Engineer: The target is a DUF6924 domain-containing protein from Aliiroseovarius: MEDTTPFVRTDFSDSSKWKALLEEVSTENEMGFRAFVEPISDSRFDSADPVDVAHEYADAVVVFVVDVHTIQTGEVLCLNGEAPTEQIRAKAKDLWVVENNLSIGNLLFDELVEQVGEDGVLQSLEL

The starting design is a 75-residue minibinder: SLLEGFGELSPAVQEKVLELLENLEAAIREYEELEAEAESMDGEDREMAEKELRVIAQIIAKTKPIILFEKAASQ

This is the structural model for those sequences.
């Protein structure tokens, strides 16, 4: 059974940007790293509250939501699957940090929260 | 090399990196053993083996980046 994280579309205004974002997070970067996500583009989630979305994926350690903010900035919303009101943003290029660390159990969600800046966005590592 | 710069890391980070490397080696060994066994399987047995191989492959694919993450985050 594949271990993939829900990657849920809630903004349906721009299909090209949705597809480009999905491609970016799912494609290996220069180091060979990527996020392992299950894309979900179901119109029932159009403009849905991300907490309600996360409740539909209760078994997931983290849920990713692509909302209007993501479409405008490239910053994906990441919700703690156990406590979905706890949320951070991550740039598409850094989503593998969130997905890999949480899915393997190397970090807890609260430990990633410690690495976000004042704007709520995960700080990029200098590799 | 996943061990590049190892000596410059703190002892705590060194211990974590070694643990991750040990897990990576174990996963690779498990993958190769199951892959070899699966070559002689068919039907439901083969399907189960292939599902398990995909799980192990994801562990391998995610552990390498986590090692780099630990090295980078320590600086």
């Amino acid at each position: 059974m594949e271990d993939t994280t829900p990657f849920v579309r809630t903004d349906f205004s721009d299909s090209s940007k949705w597809k480009a974002l999905l491609e970016e997070v799912s494609t290996e970067n220069e180091m060979g790293f990527r996020a392992f996500v299950e894309p979900i583009s179901d119109s029932r989630f159009d403009s849905a509250d991300p907490v309600d979305v996360a409740h539909e994926y209760a078994d997931a350690v983290v849920v990713f939501v692509v909302d209007v903010h993501t479409i405008q900035t490239g910053e994906v919303l990441c919700l703690n699957g156990e406590a979905p009101t706890e949320q951070i943003r991550a740039k598409a290029k850094d989503l593998w940090v969130v997905e890999n660390n949480l899915s393997i159990g190397n970090l807890l969600f609260d430990e990633l929260v410690e690495q976000v800046g004042e704007d709520g966005v995960l700080q990029s590592l200098e590799l | 090399s996943l061990l590049e710069g190892f000596g410059e890391l703190s002892p705590a980070v060194q211990e974590k990196v070694l643990e991750l490397l040990e897990n990576l080696e174990a996963a690779i060994r498990e993958y190769e053993e199951l892959e070899a066994e699966a070559e002689s399987m068919d039907g439901e047995d083969r399907e189960m083996a292939e599902k398990e191989l995909r799980v192990i492959a994801q562990i391998i694919a995610k552990t390498k980046p986590i090692i780099l993450f630990e090295k980078a985050a320590s600086q």

How does it sit on the target?

Analyst: Mostly through its second helix. Binder K62 forms a salt bridge with target E99, P65 lies against target F33 and W96, and F69 sits among target V97, N101, L107, Q115 and L125. Binder E70 and, from the first helix, K16 hydrogen-bond to target N106. These structures, like every gain, loss or neutral effect we discuss, are computed rather than measured.

Engineer: What does K62E do to the binder?

Analyst: That variant is predicted to bind far worse. Glutamate still touches target F36, N100 and I104, but loses the salt bridge to E99 and the hydrogen bonds to S103 and the D3 backbone. It also puts a negative charge beside E99, so repulsion probably adds to the cost. The starting design remains the parent sequence.

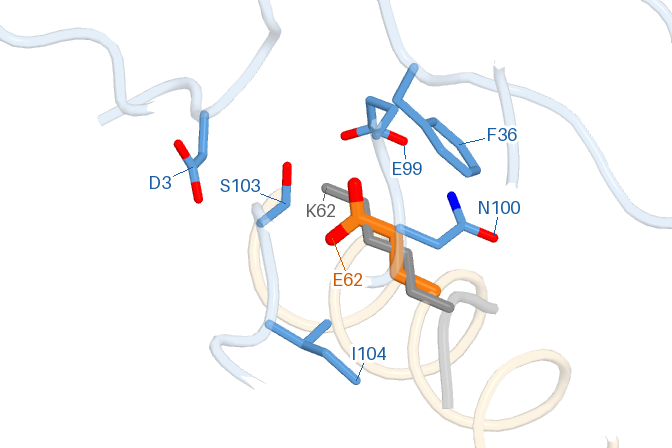
K62E beside target D3, E99 and S103, with the old side chain gray, the new one orange and target residues blue. These views use one predicted model apiece and draw its polar contacts as dashes; the text follows the consensus of the predictions, so the two can differ.

Engineer: And K62R?

Analyst: Predicted binding is about the same. Arginine keeps the salt bridge to target E99 and the hydrogen bond to the D3 backbone, adding a salt bridge to D3 while losing the hydrogen bond to S103. Either long, positive side chain seems to suit this acidic neighborhood. Lysine stays.

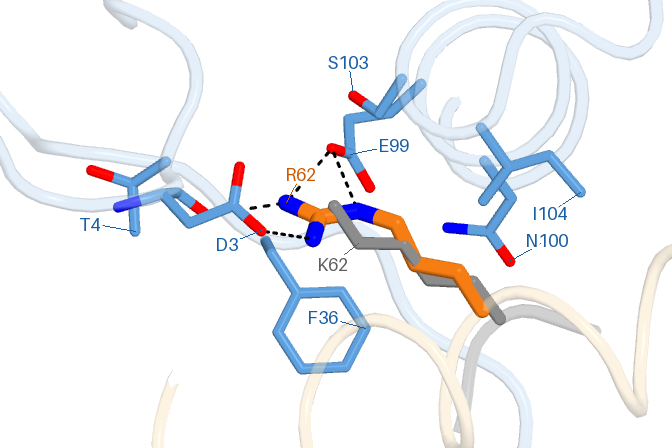
K62R among target D3, F36, E99 and S103.

Engineer: What about P65V?

Analyst: The calculation strongly disfavors it. Valine meets target F33 and W96 just as proline does, but binder A61 loses contact with target F36, and binder F69 with target Q115. Proline may shape the helix so that its neighbors seat properly, though the local contacts alone don't explain so large a drop. Proline is retained.

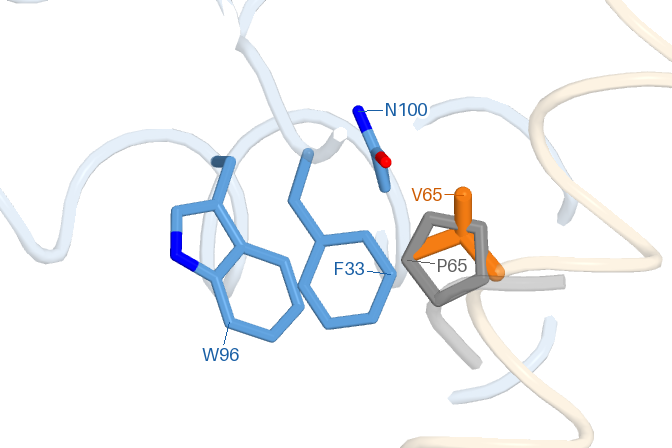
P65V next to target F33, W96 and N100.

Engineer: How does I59V fare?

Analyst: It leaves predicted binding essentially unchanged. The shorter valine still reaches target I104, which suggests that isoleucine's extra carbon contributes little. Binder F69 again loses target Q115, here without evident cost. The substitution is not kept.

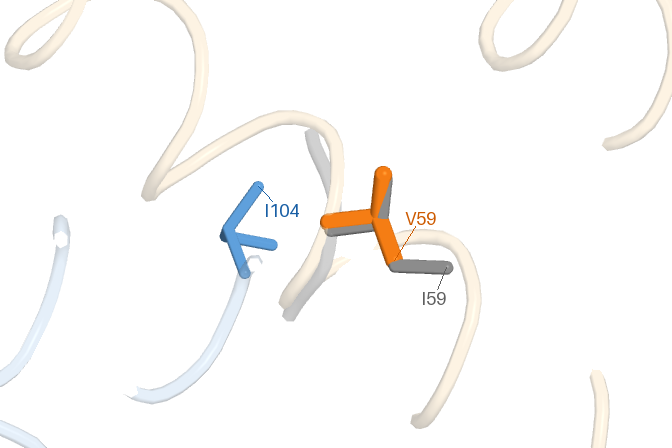
I59V beside target I104.

Engineer: What happens with L68M?

Analyst: It is predicted to improve binding, and this variant becomes the parent sequence. Leucine touches target F33 and L127, whereas methionine keeps only F33. Its flexible, sulfur-containing side chain may fit the aromatic ring more comfortably, but no new contact accounts for the gain.

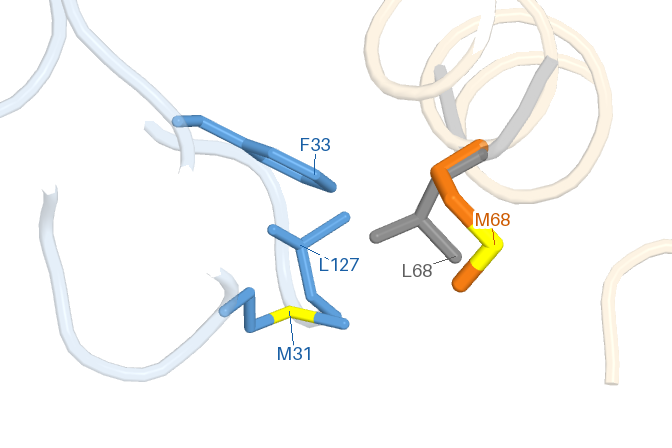
L68M near target M31, F33 and L127.

Engineer: And A73Y?

Analyst: This variant is predicted to bind worse, so alanine stays. Alanine only grazes target Q115 and L125, while tyrosine rests against Q115. A bulky ring may be awkward to accommodate beside that polar side chain, although the contacts leave the cause unclear.

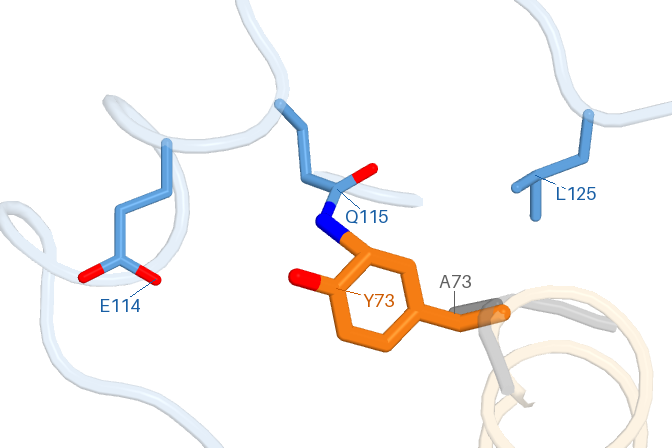
A73Y alongside target E114, Q115 and L125.

Engineer: What does F69Y give?

Analyst: The calculation shows no clear preference. Tyrosine preserves phenylalanine's contacts with target V97, N101, L107, Q115 and L125, and adds a hydrogen bond to Q115. That bond may only repay the cost of taking the hydroxyl out of water. The parent sequence keeps phenylalanine.

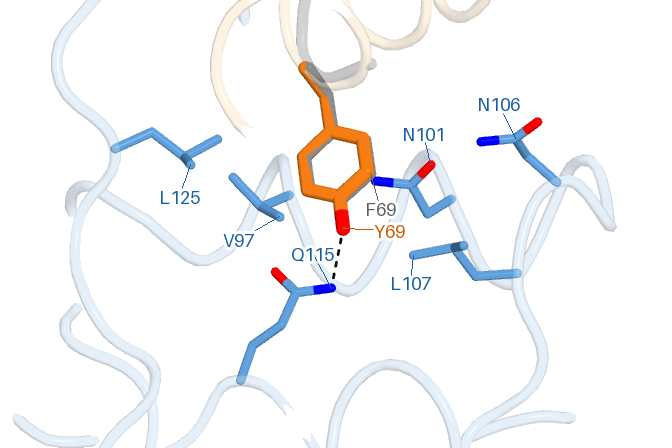
F69Y among target V97, N101, L107, Q115 and L125.

Engineer: How about I66A?

Analyst: It is favored by the calculation and joins L68M in the parent sequence. Isoleucine lies against target N100, N101, I104 and N106; alanine reaches only N106. Nearby, binder L20 now meets target N106, binder K62 rests against target S103, and binder P65 reaches target N100, although binder I59 leaves target I104. Removing a bulky hydrophobic group from an asparagine-rich surface plausibly lets the surrounding residues settle in.

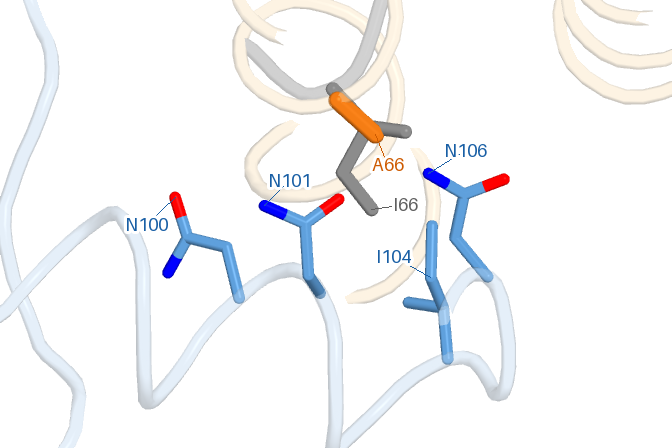
I66A facing target N100, N101, I104 and N106.

Engineer: What does F69Y do in this background?

Analyst: Again it is neutral in the prediction, and it is not adopted. The ring holds its place against target V97, N101, L107 and L125, but now has no contact with Q115. Together, the two results suggest that the ring's packing matters more than any interaction with Q115.

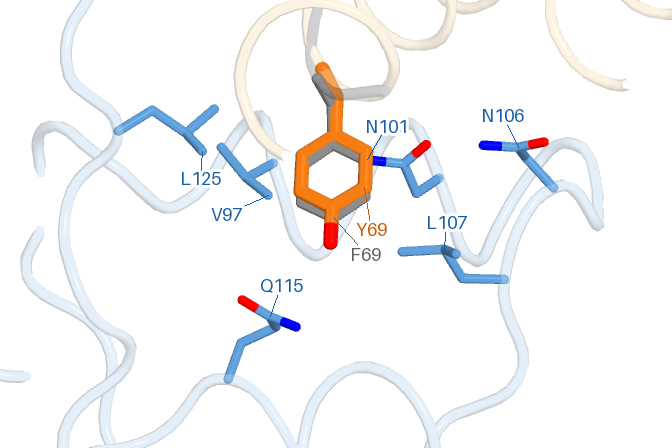
F69Y with target V97, N101, L107, Q115 and L125.

Engineer: What about L20F, K62L and F69Q together?

Analyst: The combination is predicted to impair binding severely and is dropped. The variant cannot be placed reliably on the target, so its new contacts are unknown. In the parent sequence, L20 touches target N106, K62 pairs with target E99, and F69 covers the patch around target V97 and L107. Leucine cannot supply that charge, glutamine lacks the ring, and phenylalanine adds bulk at position 20. Any of these could contribute.

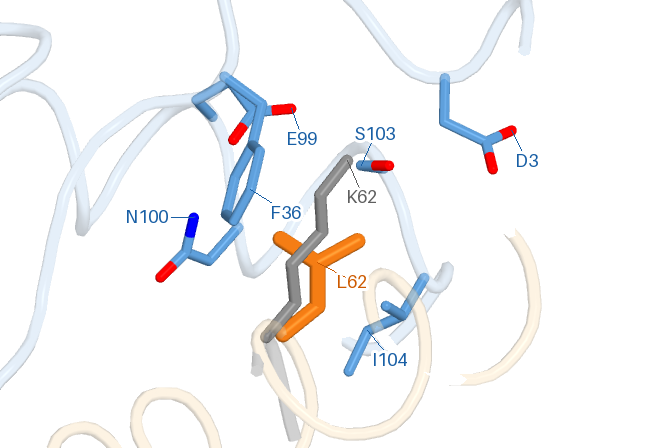
K62L, with the variant laid onto the earlier design's pose, near target D3, F36, E99 and S103.

Engineer: And M68H?

Analyst: Binding is predicted to hold about level. Methionine in the current parent sequence touches target M31 as well as F33, and histidine does the same. Its flat ring seems an adequate partner for them despite being more polar. Methionine remains.

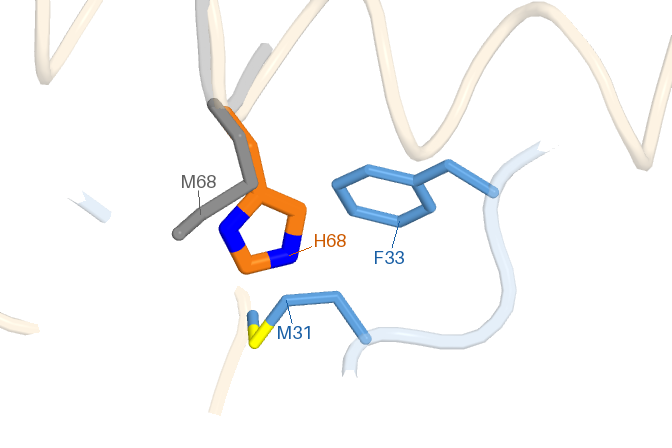
M68H beside target M31 and F33.

Engineer: What comes of K51M, Q58M and A61S?

Analyst: They make little computed difference, and none is carried forward. Binder K51 only brushes target M1, and methionine there finds no lasting contact. Binder M58 keeps glutamine's contact with target F36 and adds D3, while S61 meets F36 as alanine does. These positions look tolerant, though opposing effects could cancel.

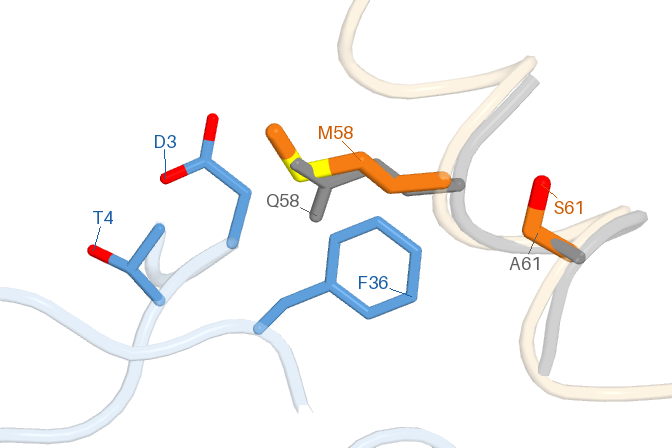
Q58M and A61S near target D3, T4 and F36.

Engineer: And A61S with M68I and F69L?

Analyst: That variant is predicted to bind much worse, so the parent sequence stands. Binder S61 still touches target F36, and I68 keeps target F33 but loses M31. Leucine at 69 retains only target L125, giving up V97, N101, L107 and Q115. Binder P65 and A72 also lose target N100 and L125, respectively. The missing aromatic ring is a plausible cause, but this variant doesn't isolate it.

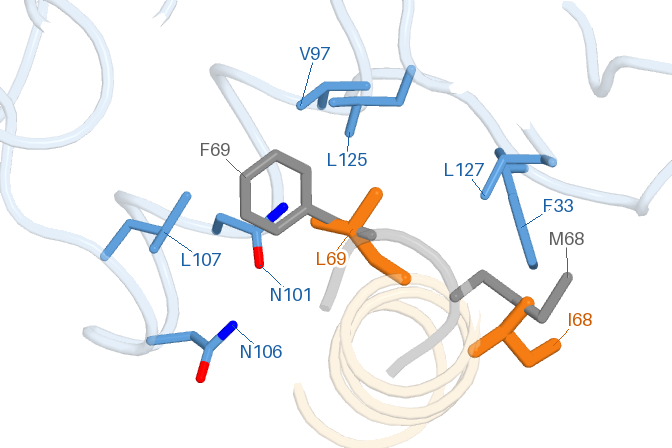
F69L and M68I with target F33, V97, N101, L107 and L125.

Engineer: What about K51L alone?

Analyst: The calculation is indifferent to it. Lysine's glancing contact with target M1 disappears, and leucine makes no consistent contact in its place. This position probably lies too near the edge of the interface to contribute much. Lysine is kept.

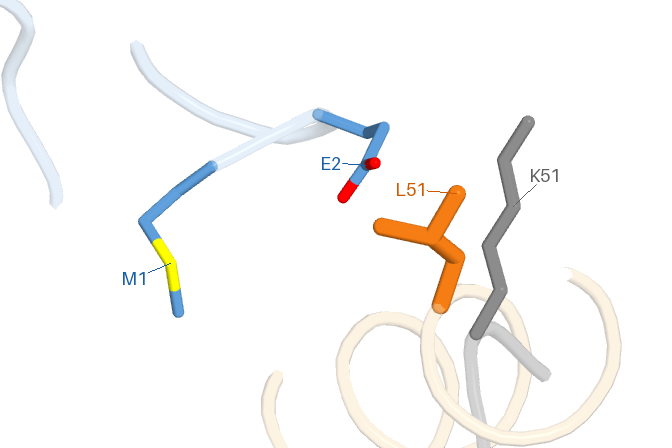
K51L near target M1 and E2.

Engineer: How do T63Y, F69Y and E70T fare?

Analyst: Together they are predicted to improve binding, and all three enter the parent sequence. Binder T63 scarcely reaches target I104, whereas tyrosine lies against it. Binder Y69 keeps target V97, N101, L107 and L125 but not Q115, and T70 preserves glutamate's hydrogen bond to target N106. Elsewhere, binder K16 gains packing against target N106, binder V55 touches target E2, and binder Q58 hydrogen-bonds to that same E2, while binder A72 loses target L125.

Covering the hydrophobic I104 may help, as may shedding a negative charge against an acidic target. Since F69Y alone is neutral in this background, the gain probably needs one or both of the other substitutions, but their shares can't be separated.

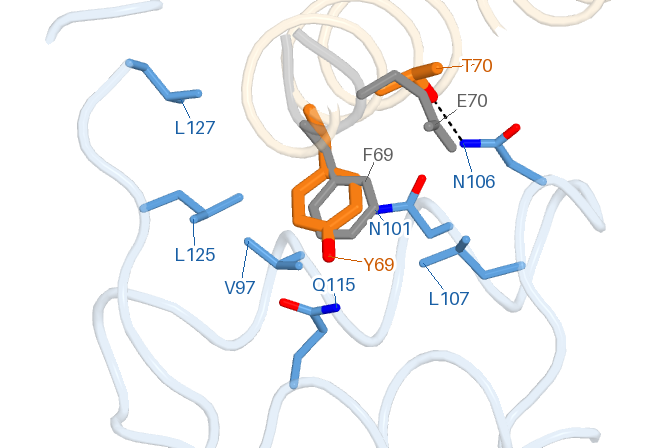
F69Y and E70T beside target V97, N101, N106, L107 and L125.

Engineer: What about R54K, I59M and Y69L?

Analyst: This set is heavily disfavored by the calculation and is not kept. Neither arginine nor lysine at 54 engages the target steadily. Methionine at 59 keeps target D3 and adds I104. Leucine at 69 holds target N101, L107 and L125 but loses V97. Binder K51 also leaves target M1, and binder Q58 loses its hydrogen bond to target E2. Both variants with leucine at 69 lose V97, which hints that a ring is needed to span this patch, though both carry other changes.

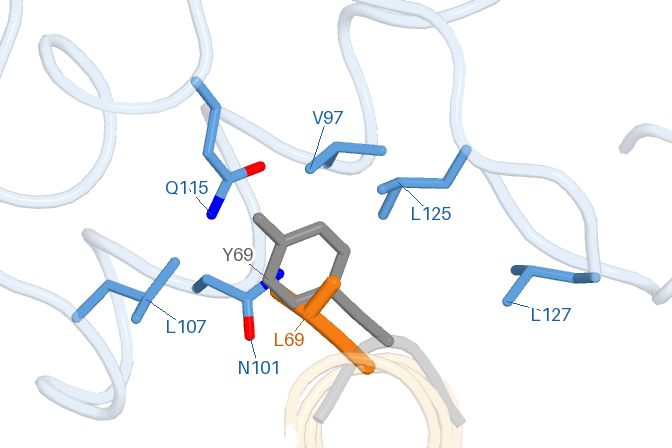
Y69L among target V97, N101, L107 and L125.

Engineer: Which design comes out best overall?

Analyst: The one carrying T63Y, I66A, L68M, F69Y and E70T. It is predicted to bind far better than the starting design, and its interface is modelled with confidence: SLLEGFGELSPAVQEKVLELLENLEAAIREYEELEAEAESMDGEDREMAEKELRVIAQIIAKYKPAIMYTKAASQ

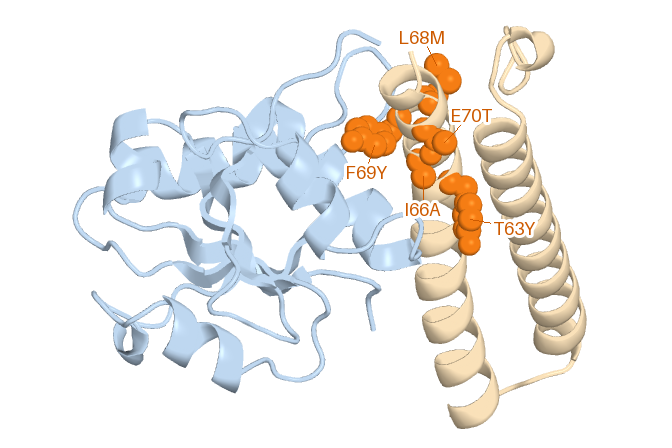
The final complex, with the target pale blue, the binder pale orange and side chains that differ from the start as orange spheres.

Engineer: So what does this target want from a binder?

Analyst: The predictions favor a helix anchored at binder positions 62, 65 and 69. At 62 they favor lysine or arginine, reaching target E99 and D3. At 65 they prefer proline to valine against target F33 and W96. At 69, phenylalanine or tyrosine covers target V97, N101, L107 and L125.

Around those anchors, they favor a small alanine at 66 facing the target's asparagines, and methionine or histidine at 68 against target F33. Tyrosine at 63 over target I104 and threonine at 70 bonded to target N106 are favored as part of a combination. Positions 51, 58, 59 and 61 appear more permissive.

The calculations argue against a negative charge at 62, valine at 65 and a bulky tyrosine at 73. They also disfavor giving up the aromatic ring at 69, though that evidence comes only from combined substitutions.